# Minibinder mutations at a loop and helix of a DNA starvation protection protein

A proline marks this binding site, in a surface loop that runs beside a helix of the DNA starvation/stationary phase protection protein from a Calditrichota bacterium. The binder is a 64-residue miniprotein that meets the site with two helices.

Target sequence, possibly one domain of the protein: MELKTLDTLHEDTTYTQNVSDKMNGLLASFTVYYQNLRGLHWNISGPAFFQLHLQFETLYNRAAVAIDDIAERILAVNGKPLHTLEDYLQQSVIPQTRNVSDDQEAALTVANNIRLLVQAEKEILHAATEHKDDGTADLMTRLIHEQEKDHWMMRAYLGQ

Starting binder: MTRAERRRQLVLELQSLYDQRADVSDEAKANAFIASPEQKAEWARQKEELRQQMQAVYDQLFAL

Predicted complex (target, then binder):
Amino acid sequence: MELKTLDTLHEDTTYTQNVSDKMNGLLASFTVYYQNLRGLHWNISGPAFFQLHLQFETLYNRAAVAIDDIAERILAVNGKPLHTLEDYLQQSVIPQTRNVSDDQEAALTVANNIRLLVQAEKEILHAATEHKDDGTADLMTRLIHEQEKDHWMMRAYLGQ
Amino acid sequence: MTRAERRRQLVLELQSLYDQRADVSDEAKANAFIASPEQKAEWARQKEELRQQMQAVYDQLFAL
């Protein structure tokens, strides 16, 4: 018995290759951001320890959900998600951080990471909107909405 | 150089700056109980210079 191959809901292969490549860059970057947050959660010290220890954990738990959502969106548009640490480090626009334990430096690091992520999300949003890819645009809009709030919170912590 | 290649170069530069900052912090921690006030001030100056260099690289990334 032969099973009929189902039609894909995304037929523009030039667009889907391009948006998949952009989303893989975001996936890699979010994964480095996730790990940076875990390092900050472990290493944070000083008078703001309890509040930032909790805040960074909240952020990386949400980043883990976003990572899965991005990877599955890549699959939904017929892409192939990156899934090795080497590929993530090579494709990320977020640098790894090491031995950051000062609260001002930690908050600044997170704010800078978020700004780069939002920049990447807006590029994907604009491409998706241009090609009427409502599912990708919706995901990017939700991430932008959440992360602009997170960025404001880091700026508020820094007194900015 | 392509935009993607320039972005990659800037990210690697940031990675190097974070590593240099971490090395200064490790040295300061390892020597905290024997270091003079002058040496402690020098480590603080080095970290501030690295922070400023990092911000300049971030600004270039934000502008891409």
């Amino acid at each position: 018995m032969e099973l009929k191959t189902l039609d894909t809901l995304h037929e523009d292969t030039t667009y889907t290759q391009n948006v998949s490549d952009k989303m893989n860059g975001l996936l890699a970057s979010f994964t480095v951001y996730y790990q940076n947050l875990r390092g900050l959660h472990w290493n944070i010290s000083g008078p703001a320890f309890f509040q930032l220890h909790l805040q960074f954990e909240t952020l990386y738990n949400r980043a883990a959900v976003a990572i899965d959502d991005i990877a599955e969106r890549i699959l939904a548009v017929n892409g192939k998600p990156l899934h090795t640490l080497e590929d993530y480090l090579q494709q990320s626009v977020i640098p790894q951080t090491r031995n950051v334990s000062d609260d001002q430096e930690a908050a600044l690091t997170v704010a800078n990471n978020i700004r780069l992520l939002v920049q990447a999300e807006k590029e994907i949003l604009h491409a998706a909107t241009e090609h009427k890819d409502d599912g990708t645009a919706d995901l990017m809009t939700r991430l932008i909405h959440e992360q602009e709030k997170d960025h404001w919170m880091m700026r508020a912590y820094l007194g900015q | 150089m392509t935009r993607a290649e320039r972005r990659r170069q800037l990210v690697l530069e940031l990675q190097s700056l974070y590593d240099q900052r971490a090395d200064v912090s490790d040295e300061a921690k390892a020597n905290a109980f024997i270091a003079s006030p002058e040496q402690k001030a020098e480590w603080a100056r080095q970290k501030e210079e690295l922070r400023q260099q990092m911000q300049a690289v971030y600004d270039q990334l934000f502008a891409l």

All structures and effects on binding described here come from computational prediction, not from laboratory measurement.

Binder helix 1 follows the target loop through V93, P95 and R98, while helix 2 rests against the target helix bearing N112, R115 and L116. Residues numbered up to 64 are the binder's, and those from 89 upward are the target's. Each candidate is built on the current lead, initially the starting binder, and compared with it.

## The two binder helices

Candidate 1 combines R21N, A22Q and Q55Y. Binder R21 forms a salt bridge with target E105 and a hydrogen bond to the N99 backbone, A22 packs against R98 and N99, and Q55 grazes L108 and N112. In this variant, binding is predicted to be weaker than in the current lead. N21 hydrogen-bonds to E105, Q22 takes over the N99 backbone bond, and Y55 lies against L108. Helix 2 also loses a backbone bond from L61 to target Q119, and no single change can be blamed.

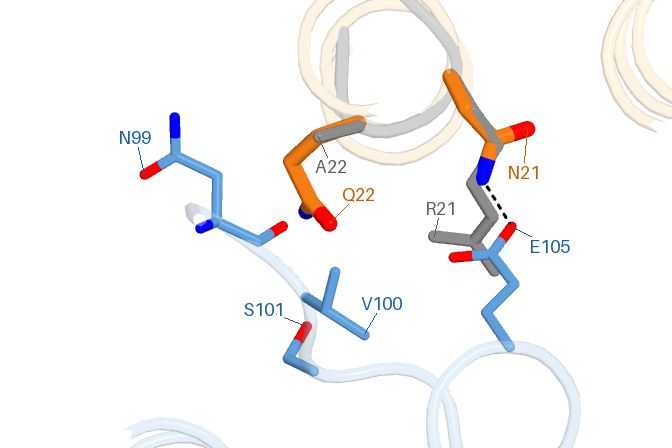
A22Q and R21N near target N99 and E105, with the old binder laid onto the new pose, old side chains in gray, new ones in orange and target residues in blue. Dashes in these pictures mark polar contacts in a single prediction; a bond that most other predictions lack is treated as absent in the text.

Candidate 2 carries Y18V, Y58I and L61N. Binder Y18 rests on target P95 and T97, Y58 on N112 and L116, and L61 on L116, with its backbone bonded to Q119. Introducing these mutations sharply lowers predicted affinity. No reliable pose emerges, plausibly because both helices give up large packing surfaces at once.

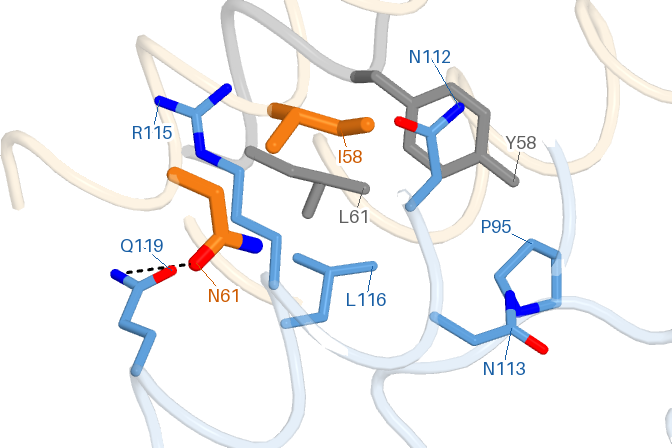
Y58I and L61N with target P95, N112, L116 and Q119.

## Helix 1 along the target loop

Candidate 3 pairs A4K with R7Q. Binder A4 has no stable contact, and R7 packs against target V93. Under these mutations, the interface is expected to become stronger. K4 brushes Q91 and Q7 retains the V93 contact, small differences that do not explain the gain. Both mutations enter the current lead.

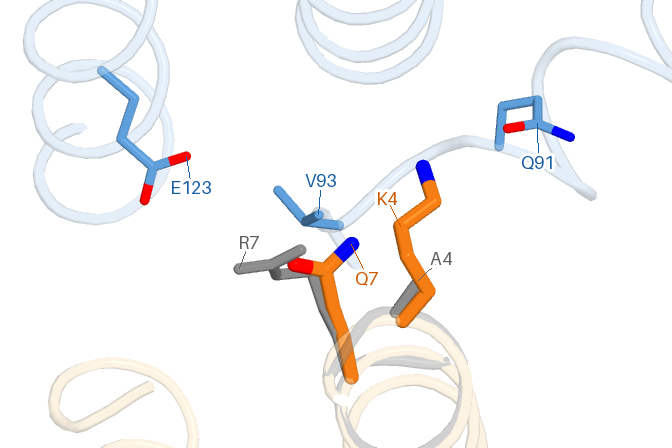
R7Q and A4K with target Q91, V93 and E123.

Candidate 4 tests R21M, where the binder arginine now simply packs against target E105. The mutation seems to leave predicted affinity intact. M21 only skims E105, and binder Q55 gains a hydrogen bond to N112. A positive charge here appears dispensable in this background, and the current lead keeps R21.

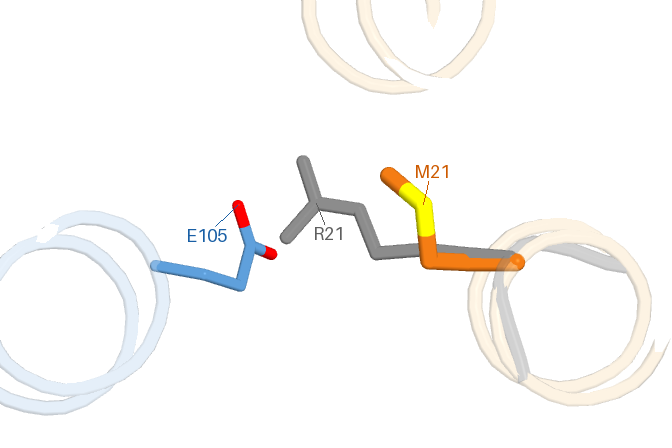
R21M beside target E105.

Candidate 5 makes Q15E. Binder Q15 packs against target Q96 and hydrogen-bonds to its backbone. In the Q15E variant, modelled binding is stronger than in the current lead. E15 preserves those contacts and adds packing on P95. Binder Y18 also reaches V100, Y58 reaches P95 and Q55 bonds to N112, although F62 leaves L116. Glutamate has the same reach as glutamine, and its carboxylate may suit the loop's hydrogen-bond donors better. Q15E is carried forward.

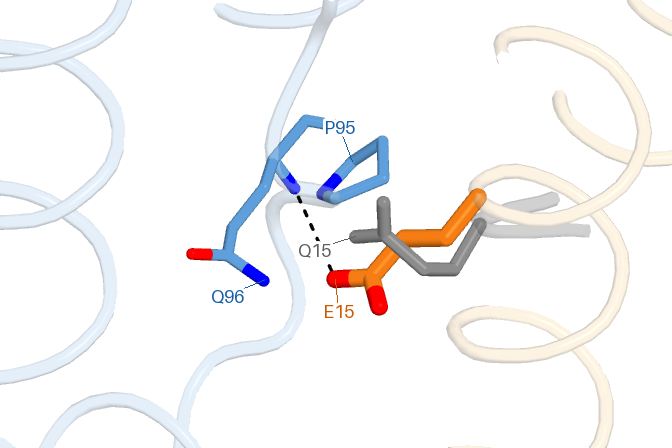
Q15E beside target P95 and Q96.

## The nonpolar center and its borders

Candidate 6 combines Y18E and F62G. Binder Y18 covers target T97 and V100 and hydrogen-bonds to T109, while F62 packs against R115 and Q119. Introducing the pair lowers computed affinity. E18 retains only T97, and G62 only a backbone bond to Q119. A new salt bridge from binder K47 to E105 apparently cannot make up for the missing rings.

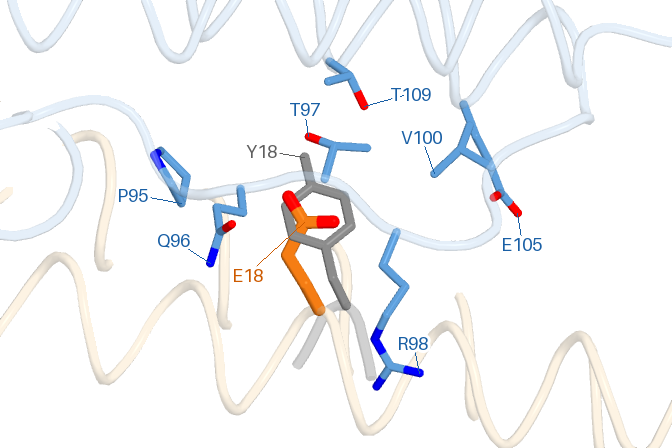
Y18E among target T97, V100 and T109.

Candidate 7 carries V11I, D59E and L61F. Binder V11 sits on target V93 and P95, D59 forms a salt bridge with R115, and L61 touches V93 and L116. Under these mutations, the modelled interface becomes much weaker. I11 and F61 keep the same partners, but E59 loses the bridge, and contacts from Q7 to V93, Y18 to V100 and Y58 to N113 disappear. Extra bulk around V93 may disturb the seating of both helices.

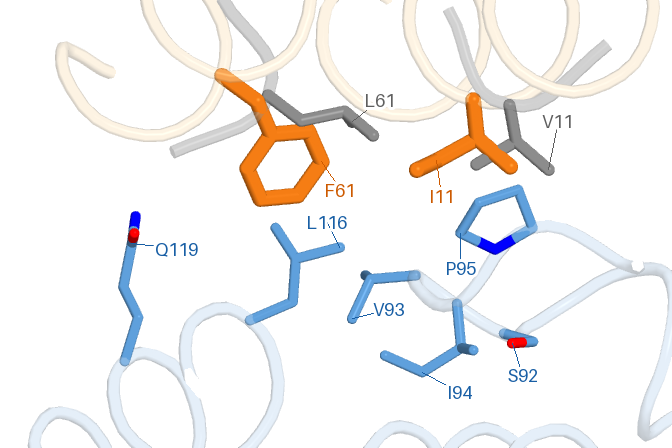
V11I and L61F around target V93, P95 and L116.

Candidate 8 isolates D59E, lengthening the acid that pairs with target R115. D59E seems to preserve computed affinity. E59 makes only glancing contact with R115, while binder F62 trades Q119 for N112 and L116. The salt bridge therefore looks expendable, pointing to V11I, L61F or both as the difficulty in candidate 7. The current lead is unchanged.

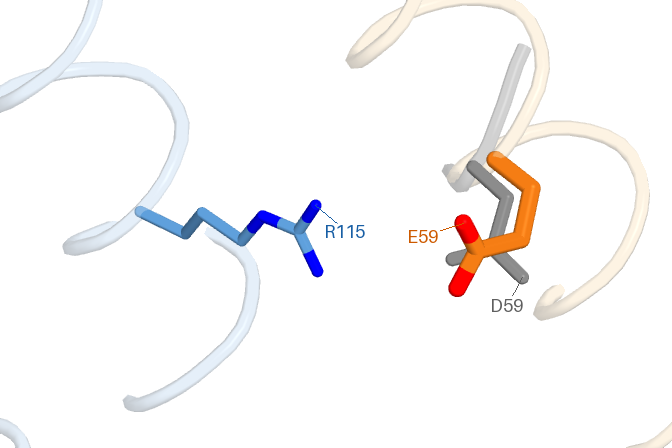
D59E beside target R115.

Candidate 9 makes M54I at a binder position that scarcely reaches target E105. In this variant, predicted binding is about as strong as in the current lead. I54 is equally peripheral, which may be why its branched shape matters little. It is not retained.

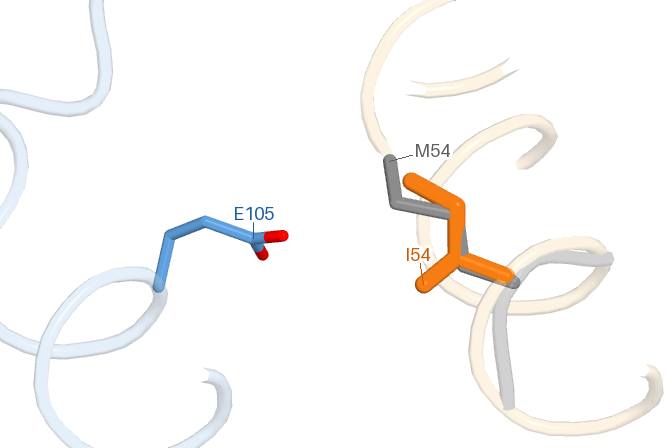
M54I near target E105.

Candidate 10 combines L14A, D19A and D59E. Binder L14 packs on target P95, while D19 and D59 form salt bridges with R98 and R115, respectively. Introducing the three raises predicted affinity. Both bridges vanish, yet A14 still touches P95, E15 adds a hydrogen bond to Q96, A22 packs on N99, and F62 moves from Q119 to N112. Since D59E alone is neutral, one or both alanines probably contribute, perhaps by letting helix 1 settle against the loop. All three join the current lead.

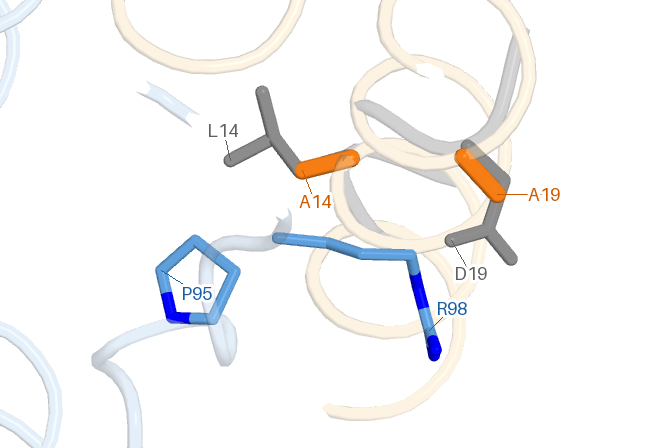
D19A and L14A beside target R98 and P95.

Candidate 11 pairs Y18W with Y58Q. Both binder tyrosines rest on target P95. Y18 also covers T97 and V100 and bonds to T109, while Y58 covers N112 and L116 and bonds to N113. Under this pair, the interface is predicted to weaken greatly. W18 lies on T97, V100 and E105, and Q58 touches only N112. Neither keeps its hydrogen bond or reaches the proline, whose ring is a natural partner for aromatic faces, so both packing and polar losses may matter.

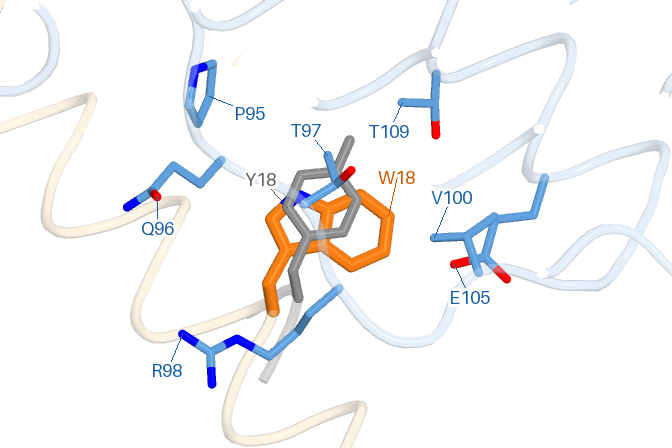
Y18W among target P95, T97, V100, E105 and T109.

Candidate 12 carries A19F, Y58L and F62N. Binder A19 grazes target R98, Y58 spans P95, N112, N113 and L116, and F62 covers N112, R115 and L116. These mutations seem to diminish modelled affinity severely. F19 packs on R98, but L58 touches only N112 and N62 keeps just the backbone bond to Q119. The pose shifts and Y18 loses V100 and T109, suggesting that the helix 2 rings help position the whole binder.

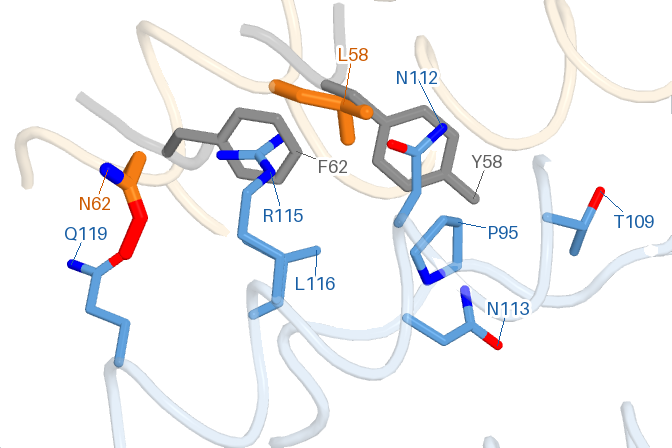
F62N and Y58L facing target P95, N112, R115 and L116.

## The outer surface and the ends of the site

Candidate 13 makes E13Q, S16E and I34T, at binder positions with no lasting target contact. In this variant, computed binding matches that of the current lead. The replacements also stay clear of the target, which probably explains the tolerance. None is retained.

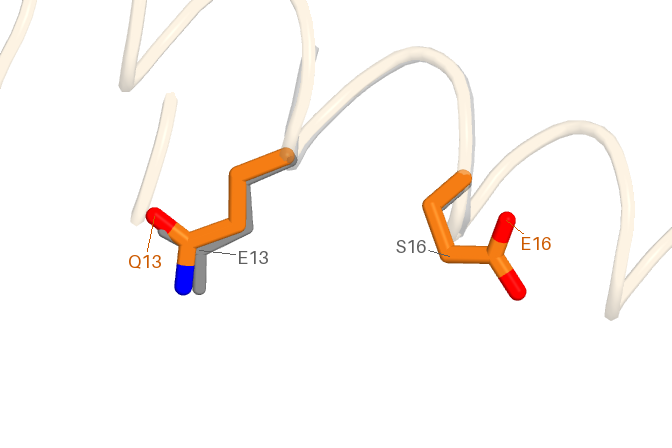
E13Q and S16E, with no target residue close enough to be drawn.

Candidate 14 combines A22D, Q55F and F62W. Binder A22 packs on target R98 and N99, Q55 hydrogen-bonds to N112, and F62 lies across N112, R115 and L116. Introducing them keeps predicted affinity about level. D22 gains a salt bridge to R98 and a hydrogen bond to N99, F55 packs on E105 and L108, and W62 covers R115, L116 and Q119. Binder E59 also pairs with R115, but Y18 slides from P95, V100 and T109 toward Q96 and R98. Gains and losses may cancel, and the current lead stands.

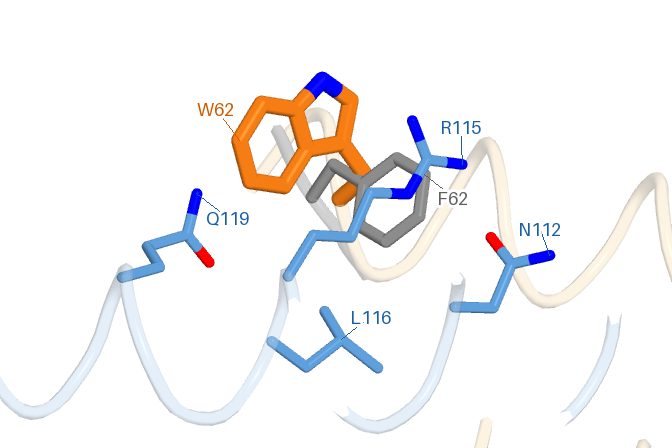
F62W against target R115, L116 and Q119.

Candidate 15 pairs R3F with Q7F. Binder R3 forms a salt bridge with target E123, and Q7 packs on V93. Under these mutations, the interface is expected to become far weaker. No dependable pose is found. Phenylalanine cannot replace the charge pairing, and two rigid rings may fit this largely polar edge poorly.

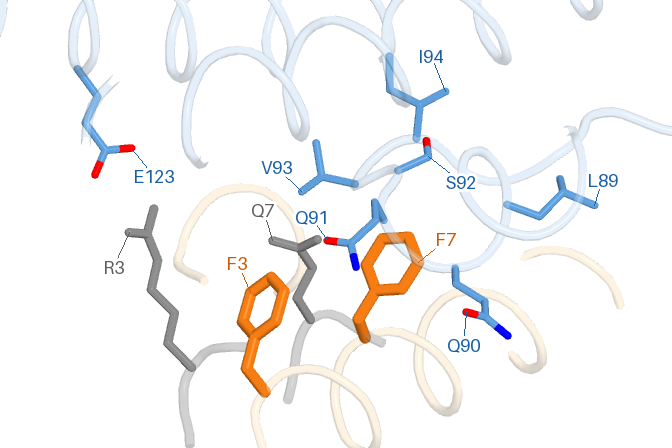
Q7F and R3F near target V93 and E123.

Candidate 16 carries R3Y, Y18N and F62D. Binder R3 pairs with target E123, Y18 contacts P95, T97, V100 and T109, and F62 covers N112, R115 and L116. The combination seems to diminish predicted affinity. Y3 finds no stable partner, while N18 and D62 make only hydrogen bonds involving backbone atoms, to R98 and Q119 respectively. New bonds from binder R21 to the loop backbone apparently fail to offset the lost packing and salt bridge.

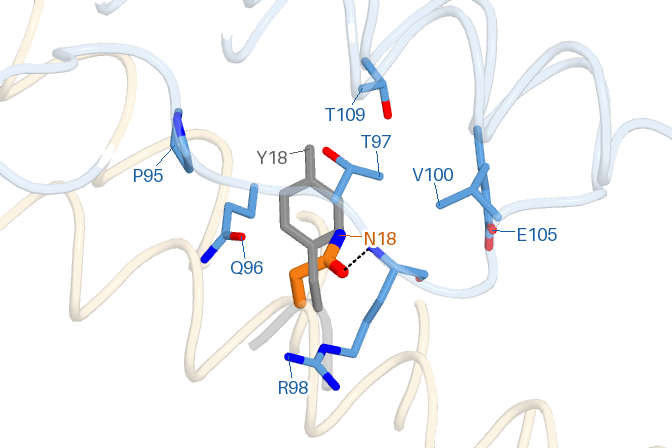
Y18N among target P95, T97, R98 and V100.

## Packing around the loop and the target helix

Candidate 17 pairs Q7N with L61F. Binder Q7 touches target V93, and L61 touches L116. In this variant, modelled binding is much weaker than in the current lead. N7 stays on V93, while F61 contacts V93 and L116 and gains a backbone bond to Q119. However, Y18 and Y58 lose their bonds to T109 and N113, and F62 leaves N112. The resemblance to candidate 7 suggests that F61 displaces its neighbors, though it is never tested alone.

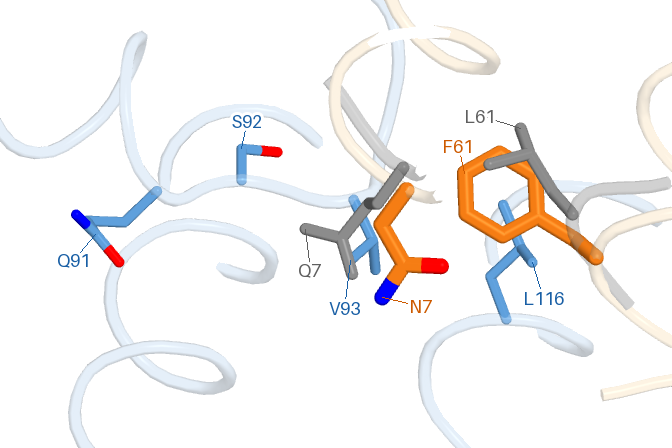
L61F and Q7N around target V93 and L116.

Candidate 18 combines A14L, E15D and F62Y. Binder A14 touches target P95, E15 packs on P95 and Q96 and bonds to the latter's backbone and side chain, and F62 covers N112, R115 and L116. Introducing these mutations greatly lowers computed affinity. L14 still meets P95 and Y62 bonds to N112, but the shorter D15 loses packing and the side-chain bond at Q96. Contacts from K4 to Q91, Y18 to V100 and Y58 to N113 also vanish. Restoring bulk at 14 while shortening 15 may spoil the fit to the loop, although F62Y could contribute.

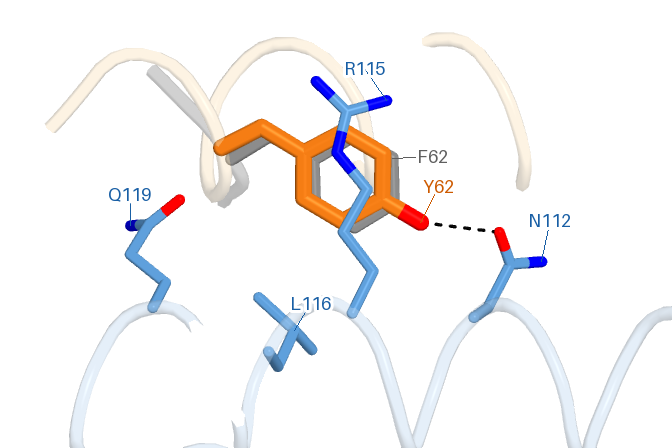
F62Y against target N112, R115, L116 and Q119.

Candidate 19 makes R51W, where the binder arginine packs on target L108. Under R51W, the predicted interface becomes neither stronger nor weaker. W51 lies on E105 instead, binder Q55 takes over L108, and Y18 loses P95 and T109. This border seems able to exchange contacts without net benefit, and R51 stays.

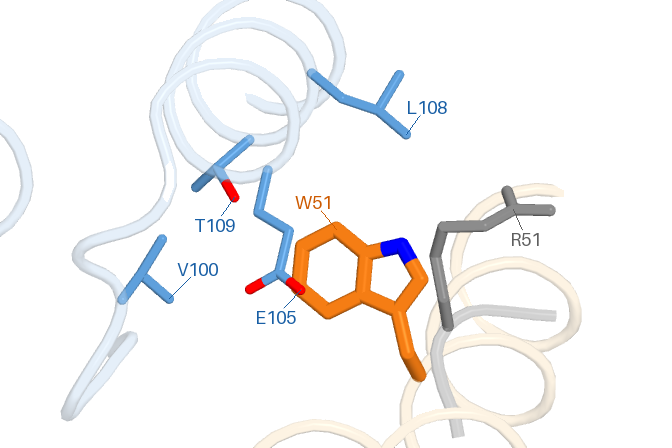
R51W near target E105 and L108.

## The interface as a whole

The best design is candidate 10, which carries A4K, R7Q, L14A, Q15E, D19A and D59E and is predicted, with a confident interface, to bind far better than the starting binder.

Final binder: MTRKERQRQLVLEAESLYAQRADVSDEAKANAFIASPEQKAEWARQKEELRQQMQAVYEQLFAL

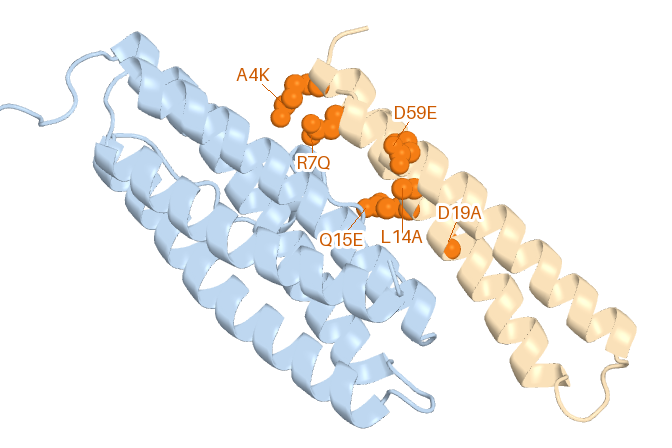
The final complex, with the target in pale blue, the binder in pale orange and side chains that differ from the start as orange spheres.

The predictions favor a binder that surrounds target P95 and covers the neighboring L116. Tyrosines at binder 18 and 58 do much of this, supported by a large ring at 62, either phenylalanine or possibly tryptophan. Every candidate that replaces either tyrosine or removes the ring at 62 is predicted to bind worse, although each includes several mutations.

Along the loop, the predictions favor glutamate at 15 to engage Q96, the only gain traced to a single mutation. Alanines at 14 and 19 are favored together, as are lysine at 4 and glutamine at 7. Moderate nonpolar side chains, valine at 11 and leucine at 61, suit target V93 and L116, and arginine at 3 is worth keeping opposite E123.

Binder positions 21, 51, 54 and 59 each tolerate the substitution tested alone, and salt bridges to target R98 and R115 appear optional. The predictions argue against added bulk near V93, aromatic residues at 3 and 7, and exchanging the central rings for small or polar side chains.